# Mutating a minibinder against ferric uptake regulation protein

The target is ferric uptake regulation protein.

Target sequence: MGNVNKQQLKKTIRFANAKCEASGKKLTEKRQQVLEILLHAKTPLSAYELTDQFNKVMGGPILAMSVYRILDVLESVGLVHRLKSENKFMACSHLNAGCQHQLSMFLICRSCNKVVEMDDANDKVKALFNQIEVTGFTPSGSQLEISGLCCQCKLKPLKSN

Starting binder: SRARAFLRRFPNPTAELFREVRRRVESGELTDEDVRAIFAHFDKALQDLDDEEVYRRLRARGASDEEIQAVFNVWEAVYRRRAAQ

This is the structural model for those sequences.
């Protein structure tokens, strides 16, 4: 009965598999393993950090190029987000909600690297992207990244180098 | 598009084609979208397969080790470019 996190993970993996199949893709064992690493990560990971974690935890050698190709598939089906300003990856925060969001805003703490995801279920996020399109500008992506300090890090002294 | 212009000059999926794709990725001439379109022209499913399945699929079509390596070298070039951004 101490397997609540394992049961939650199994439900999340079932949802992820269904989302892949709906897009004509397969959640292969390696794709699932990469997703699981991101689901347990407290902050977004670079492809290099993911590769290192995979090799340490999952027991098989994987190349960074193979990890990028896995991430491309996971991103294409909406399971993973790439934070372009940091070139890092995170699992979608809404995997269990059944949300089919098109727009996301990410608040990135430059001190602790924690990220808050806000999506188009938030009316203000949707309104912001609508205003961009009113100008006649066509954004190439559907996400906005904002760097700053979270409330916990604002209360601490400035970091040294 | 740049992908269609490229395919007009290089219609067959040879090692030479993929080496030229790699070179144009490294020079910045081809975008990631252009590369995806070139691969989709030859095989829509290929980019969505894990590496072991890519190898098996290309080998089943009679691709040489050189041809298969040229494919993976293209993807490596795309990865290096993304990592440098």
């Amino acid at each position: 009965m101490g397997n609540v996190n394992k049961q939650q993970l199994k439900k999340t993996i079932r949802f992820a598999n269904a989302k892949c199949e709906a897009s004509g893709k397969k959640l292969t064992e390696k794709r699932q393993q990469v997703l699981e690493i991101l689901l347990h990560a407290k902050t977004p990971l670079s492809a290099y950090e993911l590769t290192d974690q995979f090799n340490k935890v999952m027991g098989g050698p994987i190349l960074a190029m193979s990890v990028y190709r896995i991430l491309d598939v996971l991103e294409s089906v909406g399971l993973v987000h790439r934070l372009k300003s940091e070139n890092k990856f995170m699992a979608c925060s809404h995997l269990n909600a059944g949300c089919q969001h098109q727009l996301s805003m990410f608040l990135i703490c430059r001190s602790c690297n924690k990220v808050v995801e806000m999506d188009d279920a938030n009316d203000k996020v949707k309104a912001l992207f609508n205003q961009i399109e009113v100008t006649g500008f066509t954004p190439s992506g559907s996400q906005l990244e904002i760097s700053g300090l979270c409330c916990q890090c604002k209360l601490k002294p400035l970091k040294s180098n | 598009s740049r992908a269609r212009a490229f395919l007009r000059r290089f219609p067959n999926p040879t090692a030479e084609l993929f080496r030229e794709v790699r070179r144009r990725v490294e020079s910045g001439e081809l975008t990631d979208e252009d590369v995806r379109a070139i691969f989709a022209h030859f095989d829509k499913a290929l980019q969505d397969l894990d590496d072991e399945e890519v190898y098996r699929r290309l080998r089943a079509r009679g691709a040489s080790d050189e041809e298969i390596q040229a494919v993976f070298n293209v993807w490596e070039a795309v990865y290096r470019r993304r990592a440098a951004q």

All structures and binding outcomes here are computed, and none has been checked by experiment.

## Mutant 1

Asp51Glu/Val54Tyr/Phe72Met is predicted to weaken binding greatly. In the parent, here the starting binder, Asp51 hydrogen-bonds to target Ser66 and forms a salt bridge with target Arg69. Binder Val54 grazes that arginine, and Phe72 rests against target Met65.

The mutant has no reliable placement on the target. A longer acid may overshoot the spot aspartate fits, though either of the other mutations could be responsible.

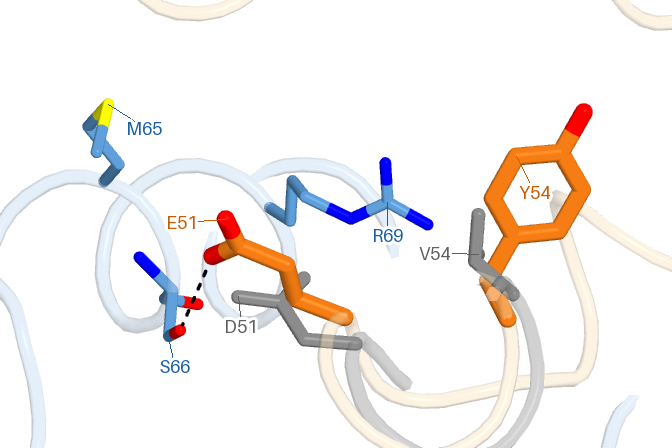
Asp51Glu and Val54Tyr near target Met65, Ser66 and Arg69, with old side chains gray, new ones orange and target residues blue. Here and below, any dashes link polar atoms that lie close in one sampled model; the text counts only contacts that most of the models share.

## Mutant 2

With Trp75Glu/Tyr79Trp/Arg82Glu installed, the design is expected to be a far inferior binder. On the parent's sixth helix, Trp75 lies against target Arg69, while Tyr79 hydrogen-bonds to target Tyr48 and nestles against Ala64 and Tyr68. Binder Arg82 pairs with target Asp72.

The model finds no convincing complex. Losing the tyrosine hydroxyl and placing an acid near target Asp72 are both plausible costs.

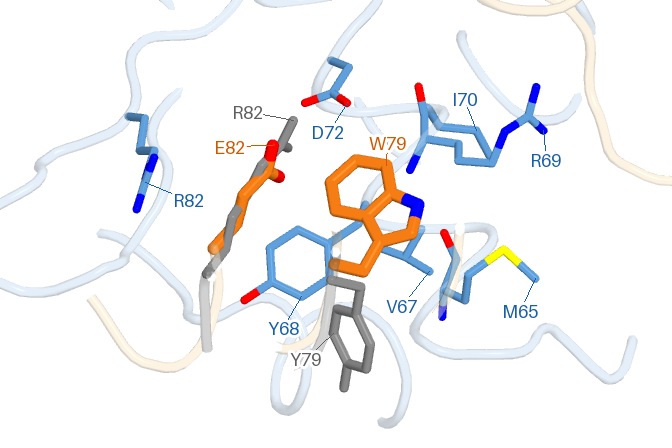
Tyr79Trp and Arg82Glu overlaid on the parent's pose, near target Tyr68, Asp72 and Arg82.

## Mutant 3

For predicted binding, Leu46Tyr/Leu49Gln/Tyr79Met is very harmful. The parent's Leu46 brushes target Arg69, and its loop residue Leu49 makes a backbone hydrogen bond with the same arginine.

No dependable binding mode emerges. Methionine lacks the ring and hydroxyl that binder Tyr79 presents to target Tyr48, and replacing the leucines may also disturb the backbone beside target Arg69.

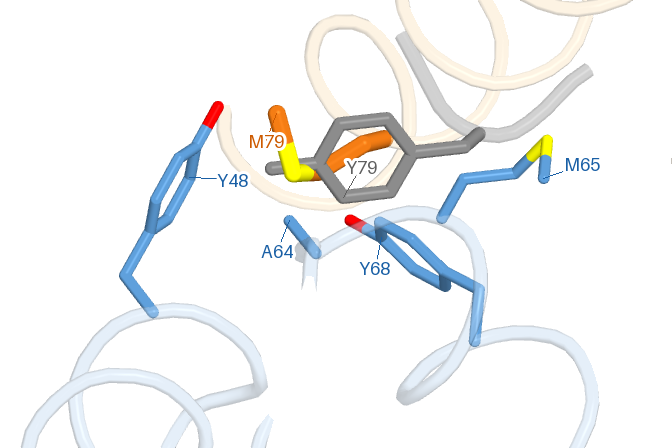
Tyr79Met among target Tyr48, Ala64, Met65 and Tyr68.

## Mutant 4

If the binder is given Leu46Pro/Asp48Leu, it is predicted to bind much worse. Both positions lie at the end of the binder's fourth helix, where Asp48 forms a salt bridge with target Lys25 and a backbone hydrogen bond with target Arg31.

The mutant cannot be placed with confidence. Leucine has no charge to offer the lysine, and proline may distort the helix.

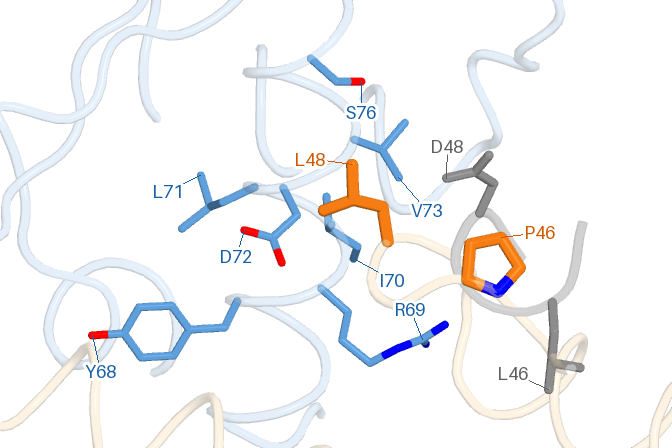
Leu46Pro and Asp48Leu overlaid on the parent's pose, near target Arg69, Asp72 and Val73.

## Mutant 5

Glu52Arg/Phe72Tyr/Glu76Lys sharply weakens modeled binding. The parent's Glu52 pairs with target Lys30, while its Phe72 and, more faintly, Glu76 touch target Met65.

The mutant's position on the target is uncertain. Turning acids into bases probably suits this lysine- and arginine-rich surface poorly, though the tyrosine's effect cannot be separated out.

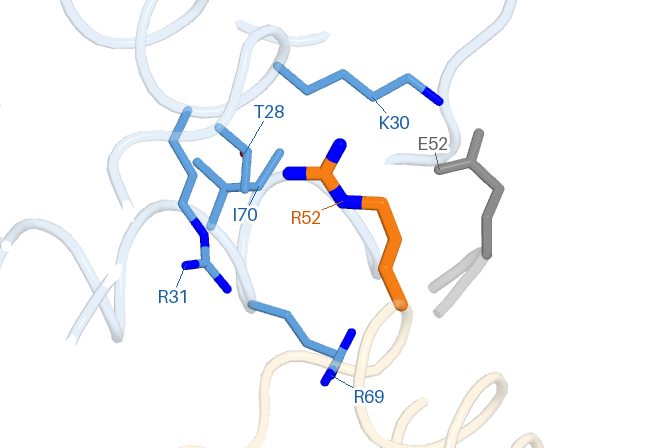
Glu52Arg overlaid on the parent's pose, near target Thr28, Lys30 and Arg31.

## Mutant 6

With Arg36Asp/Arg82Glu/Ala83Gly installed, the design is predicted to be a much poorer binder. In the parent, Arg36 has no stable contact and Ala83 skims target Tyr68 and Asn87. Binder Arg82 bridges to target Asp72 but also sits near the target's own Arg82.

Glutamate would remove that meeting of positive charges, yet no credible complex forms. It may simply be repelled by target Asp72 instead, and glycine may loosen the helix end.

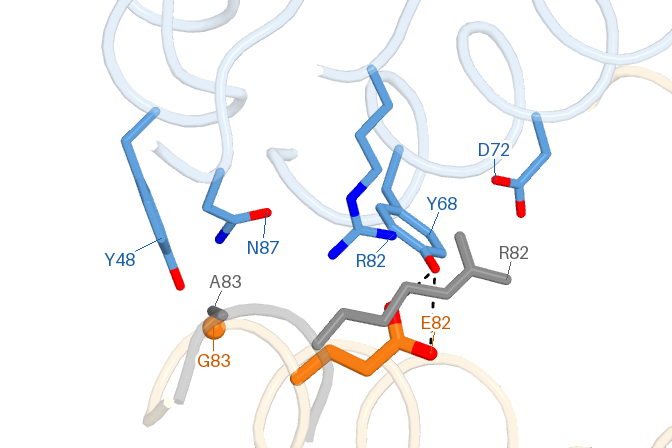
Arg82Glu and Ala83Gly near target Tyr68, Asp72, Arg82 and Asn87.

## Mutant 7

For computed binding, Asp51Leu/Phe72Val is highly damaging. Leucine cannot reproduce binder Asp51's polar bonds to target Ser66 and Arg69, and valine has less reach toward target Met65 than phenylalanine.

As with mutant 1, which also changes both positions, there is no trustworthy pose. At least one of them probably matters, but neither is tested alone.

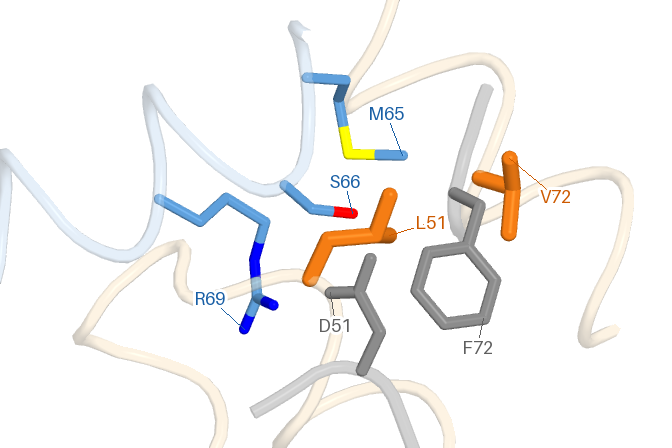
Asp51Leu and Phe72Val overlaid on the parent's pose, near target Met65, Ser66 and Arg69.

## Mutant 8

Given Asp32Glu/Arg36Lys, the binder is expected to bind better. Neither original residue, both on the binder's third helix, contacts the target consistently. Lys36 still does not, and Glu32 approaches the like-charged target Asp72. Elsewhere, a backbone hydrogen bond with target Arg69 shifts from binder Gln47 to Leu46.

These contacts do not readily explain the gain. The mutant becomes the parent.

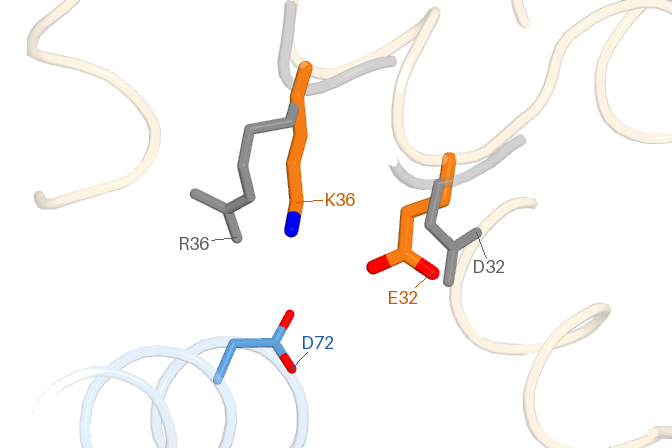
Asp32Glu and Arg36Lys with target Asp72.

## Mutant 9

Glu52Asn/Glu76Arg is predicted to weaken binding severely. In the new parent, Glu52 has no steady partner and Glu76 only grazes target Met65.

Such light contacts hardly explain why the mutant lacks a well-defined pose. Charge may be the reason, since the binder again becomes more positive opposite a basic surface.

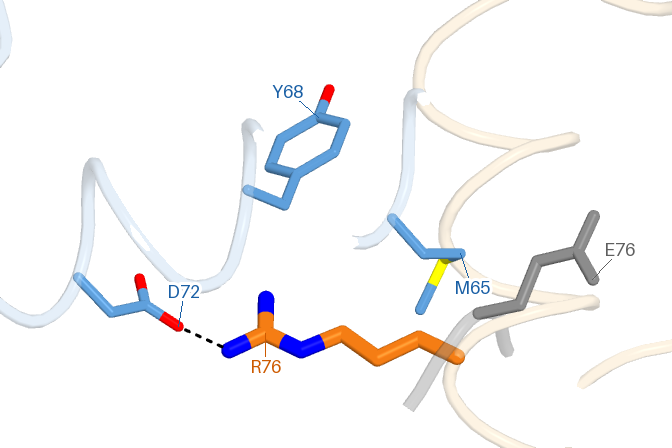
Glu76Arg near target Met65, Tyr68 and Asp72.

## Mutant 10

With Gln47Tyr/Leu49Gln in place, the design is modeled as a far weaker binder. The parent's Gln47 lightly touches target Arg69 and Val73, and Leu49 keeps its backbone bond to that arginine.

No clear binding mode remains. Leu49Gln also appears in mutant 3, suggesting that leucine helps shape the loop, although other mutations accompany it both times.

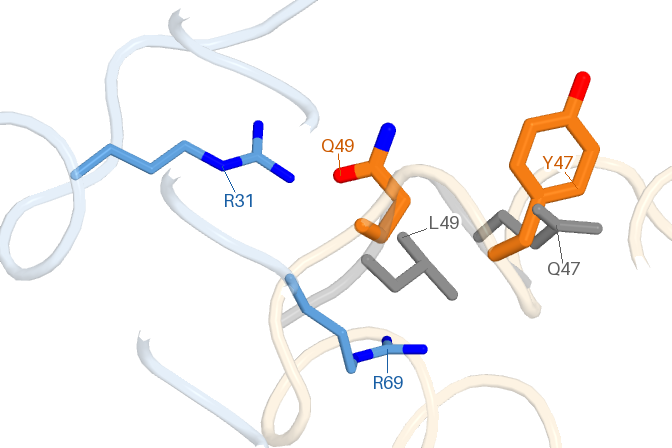
Gln47Tyr and Leu49Gln near target Arg31 and Arg69.

## Mutant 11

For predicted binding, Asp50Asn/Glu52Gly is strongly detrimental. The parent's loop residue Asp50 hydrogen-bonds to target Thr28 and forms a salt bridge with target Arg31, while Glu52 has no lasting contact.

The model cannot settle on a complex. Asparagine keeps aspartate's size but lacks the charge for the bridge, and glycine may destabilize the fifth helix while removing another acid.

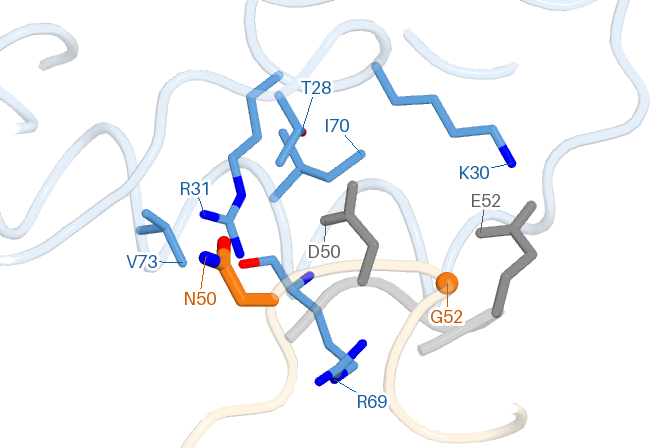
Asp50Asn and Glu52Gly overlaid on the parent's pose, near target Thr28, Lys30 and Arg31.

## Mutant 12

If the binder receives Gln47Asp/Glu52Gln, it is expected to bind worse. Binder Asp47 skims target Arg69 and Val73 as glutamine does, and position 52 remains without a steady partner. Binder Tyr79 gains contact with target Met65.

The contacts leave this decline unexplained, and mutant 8 remains the parent.

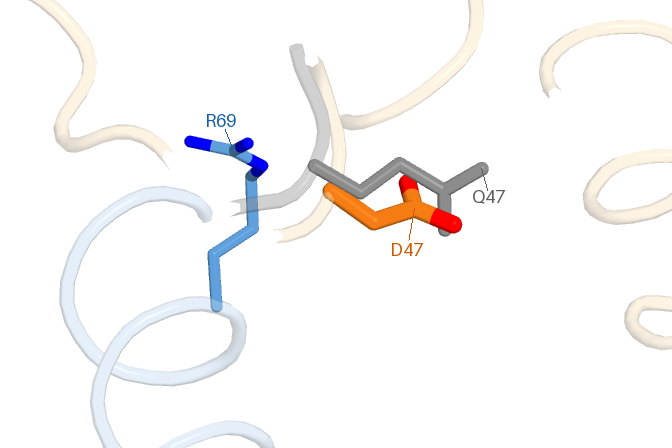
Gln47Asp beside target Arg69.

## Mutant 13

Glu32Leu/Trp75Glu greatly weakens computed binding. The parent's Glu32 lies near target Asp72, and its Trp75 covers target Met65 and Arg69.

Although leucine removes a like-charge pairing, the mutant has no reliable pose. Together with mutant 2, this hints that position 75 needs a broad ring more than a charge complementary to the arginine, but Trp75Glu is never isolated.

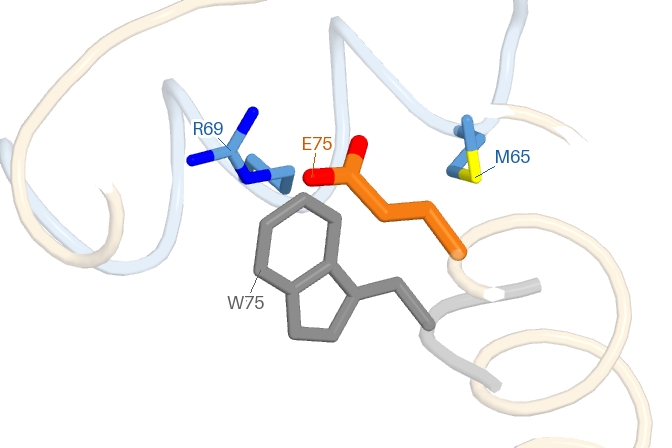
Trp75Glu beside target Met65 and Arg69.

## Mutant 14

With Arg2Ile/Gln47Asn/Arg82Trp installed, the design is predicted to be a superior binder. Binder position 2 has no stable contact before or after, and Asn47 keeps a light touch on target Arg69 and Val73.

Binder position 82 gives up its salt bridge to target Asp72 but no longer sets a positive charge beside target Arg82. The tryptophan settles against target Ala47, Tyr68, Asn87 and Phe89, a partly aromatic patch suited to a large ring. Meanwhile, binder Lys36 takes over the bridge to target Asp72, and Glu32 hydrogen-bonds to target Tyr68.

This rearrangement plausibly helps, though no single mutation can be credited. All three carry forward.

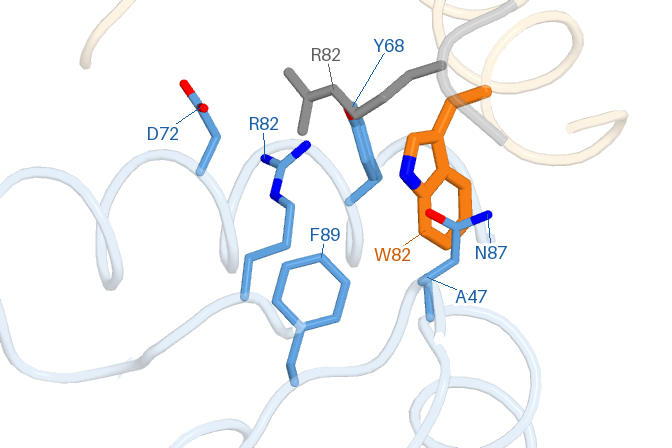
Arg82Trp among target Ala47, Tyr68, Asp72, Arg82, Asn87 and Phe89.

## Mutant 15

For modeled binding, Glu52Asp/Trp75Tyr is beneficial. Binder Asp52 keeps the negative charge and now just reaches target Lys30. Tyr75 gives up tryptophan's contact with target Met65, but still lies against target Arg69 and adds a hydrogen bond to it.

Binder Phe72 and Glu76 close in on target Met65, and Asp51 presses against target Arg69, while Trp82 loses its packing with target Tyr68, Asn87 and Phe89. A smaller ring with a hydroxyl may fit this spot better, though the aspartate could also contribute. This mutant becomes the parent.

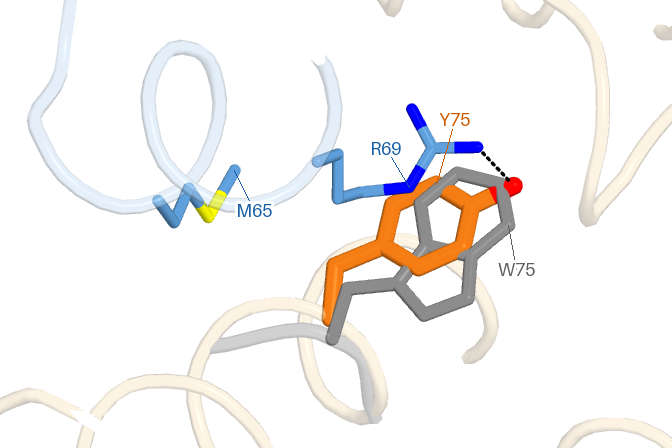
Trp75Tyr beside target Met65 and Arg69.

## Mutant 16

Given Asn47Trp/Asp48Glu, the binder is predicted to bind worse. Where asparagine makes only glancing contact, binder Trp47 lies against target Arg69, makes a backbone hydrogen bond with it and hydrogen-bonds to target Asp72. Binder Glu48 keeps the bonds to target Lys25 and Arg31, but its packing shifts from Lys25 to target Val73.

Nearby, binder Leu46 loses its backbone bond to target Arg69, and Asp50 and Asp51 lose packing with target Arg31 and Ser66, respectively. Binder Lys44 also approaches the like-charged target Lys25. The larger side chains seem to gain contacts at their neighbors' expense, and neither is kept.

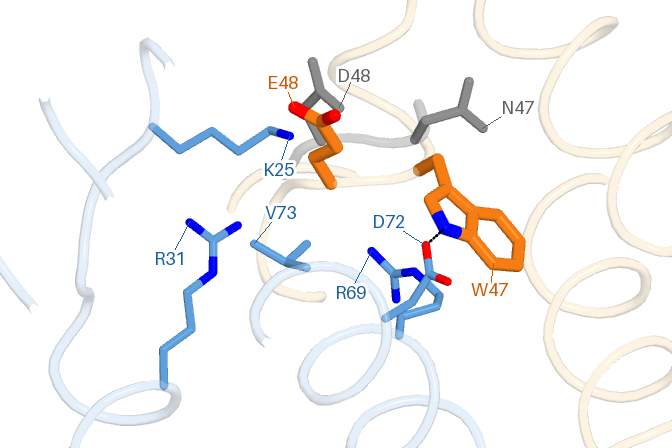
Asn47Trp and Asp48Glu near target Lys25, Arg31, Arg69, Asp72 and Val73.

## What the target wants from a binder

The best design is mutant 15, predicted to bind far better than the starting binder. It carries Arg2Ile/Asp32Glu/Arg36Lys/Gln47Asn/Glu52Asp/Trp75Tyr/Arg82Trp.

Final binder: SIARAFLRRFPNPTAELFREVRRRVESGELTEEDVKAIFAHFDKALNDLDDDEVYRRLRARGASDEEIQAVFNVYEAVYRRWAAQ

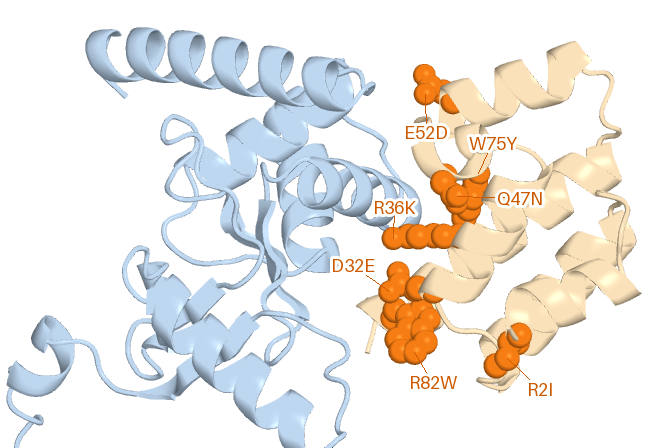
The final complex, with the target pale blue, the binder pale orange and side chains that differ from the start as orange spheres.

The predictions favor short acids facing the target's basic patch. Binder Asp48 meets target Lys25, Asp50 meets Thr28 and Arg31, and Asp51 meets Ser66 and Arg69. Target Arg69 is a hub, also making backbone hydrogen bonds with binder Leu46 and Leu49.

Along the binder's sixth helix, they favor aromatic side chains: Phe72 on target Met65, Tyr75 on Arg69, and Tyr79 on Ala64, Met65 and Tyr68. Binder Glu76 adds packing on target Met65. At the helix end, Trp82 and Ala83 make backbone hydrogen bonds with target Asn87. The third helix supplies matched charges, with binder Glu32 pairing with target Arg82 and binder Lys36 with target Asp72.

Because the mutations come in groups, the cautions are inferences. The predictions disfavor removing acids from binder positions 48, 50 to 52 and 76, placing glutamate at 75 or 82, replacing Leu49 with glutamine, adding bulk at 47 and 48, and introducing proline or glycine into the interface helices.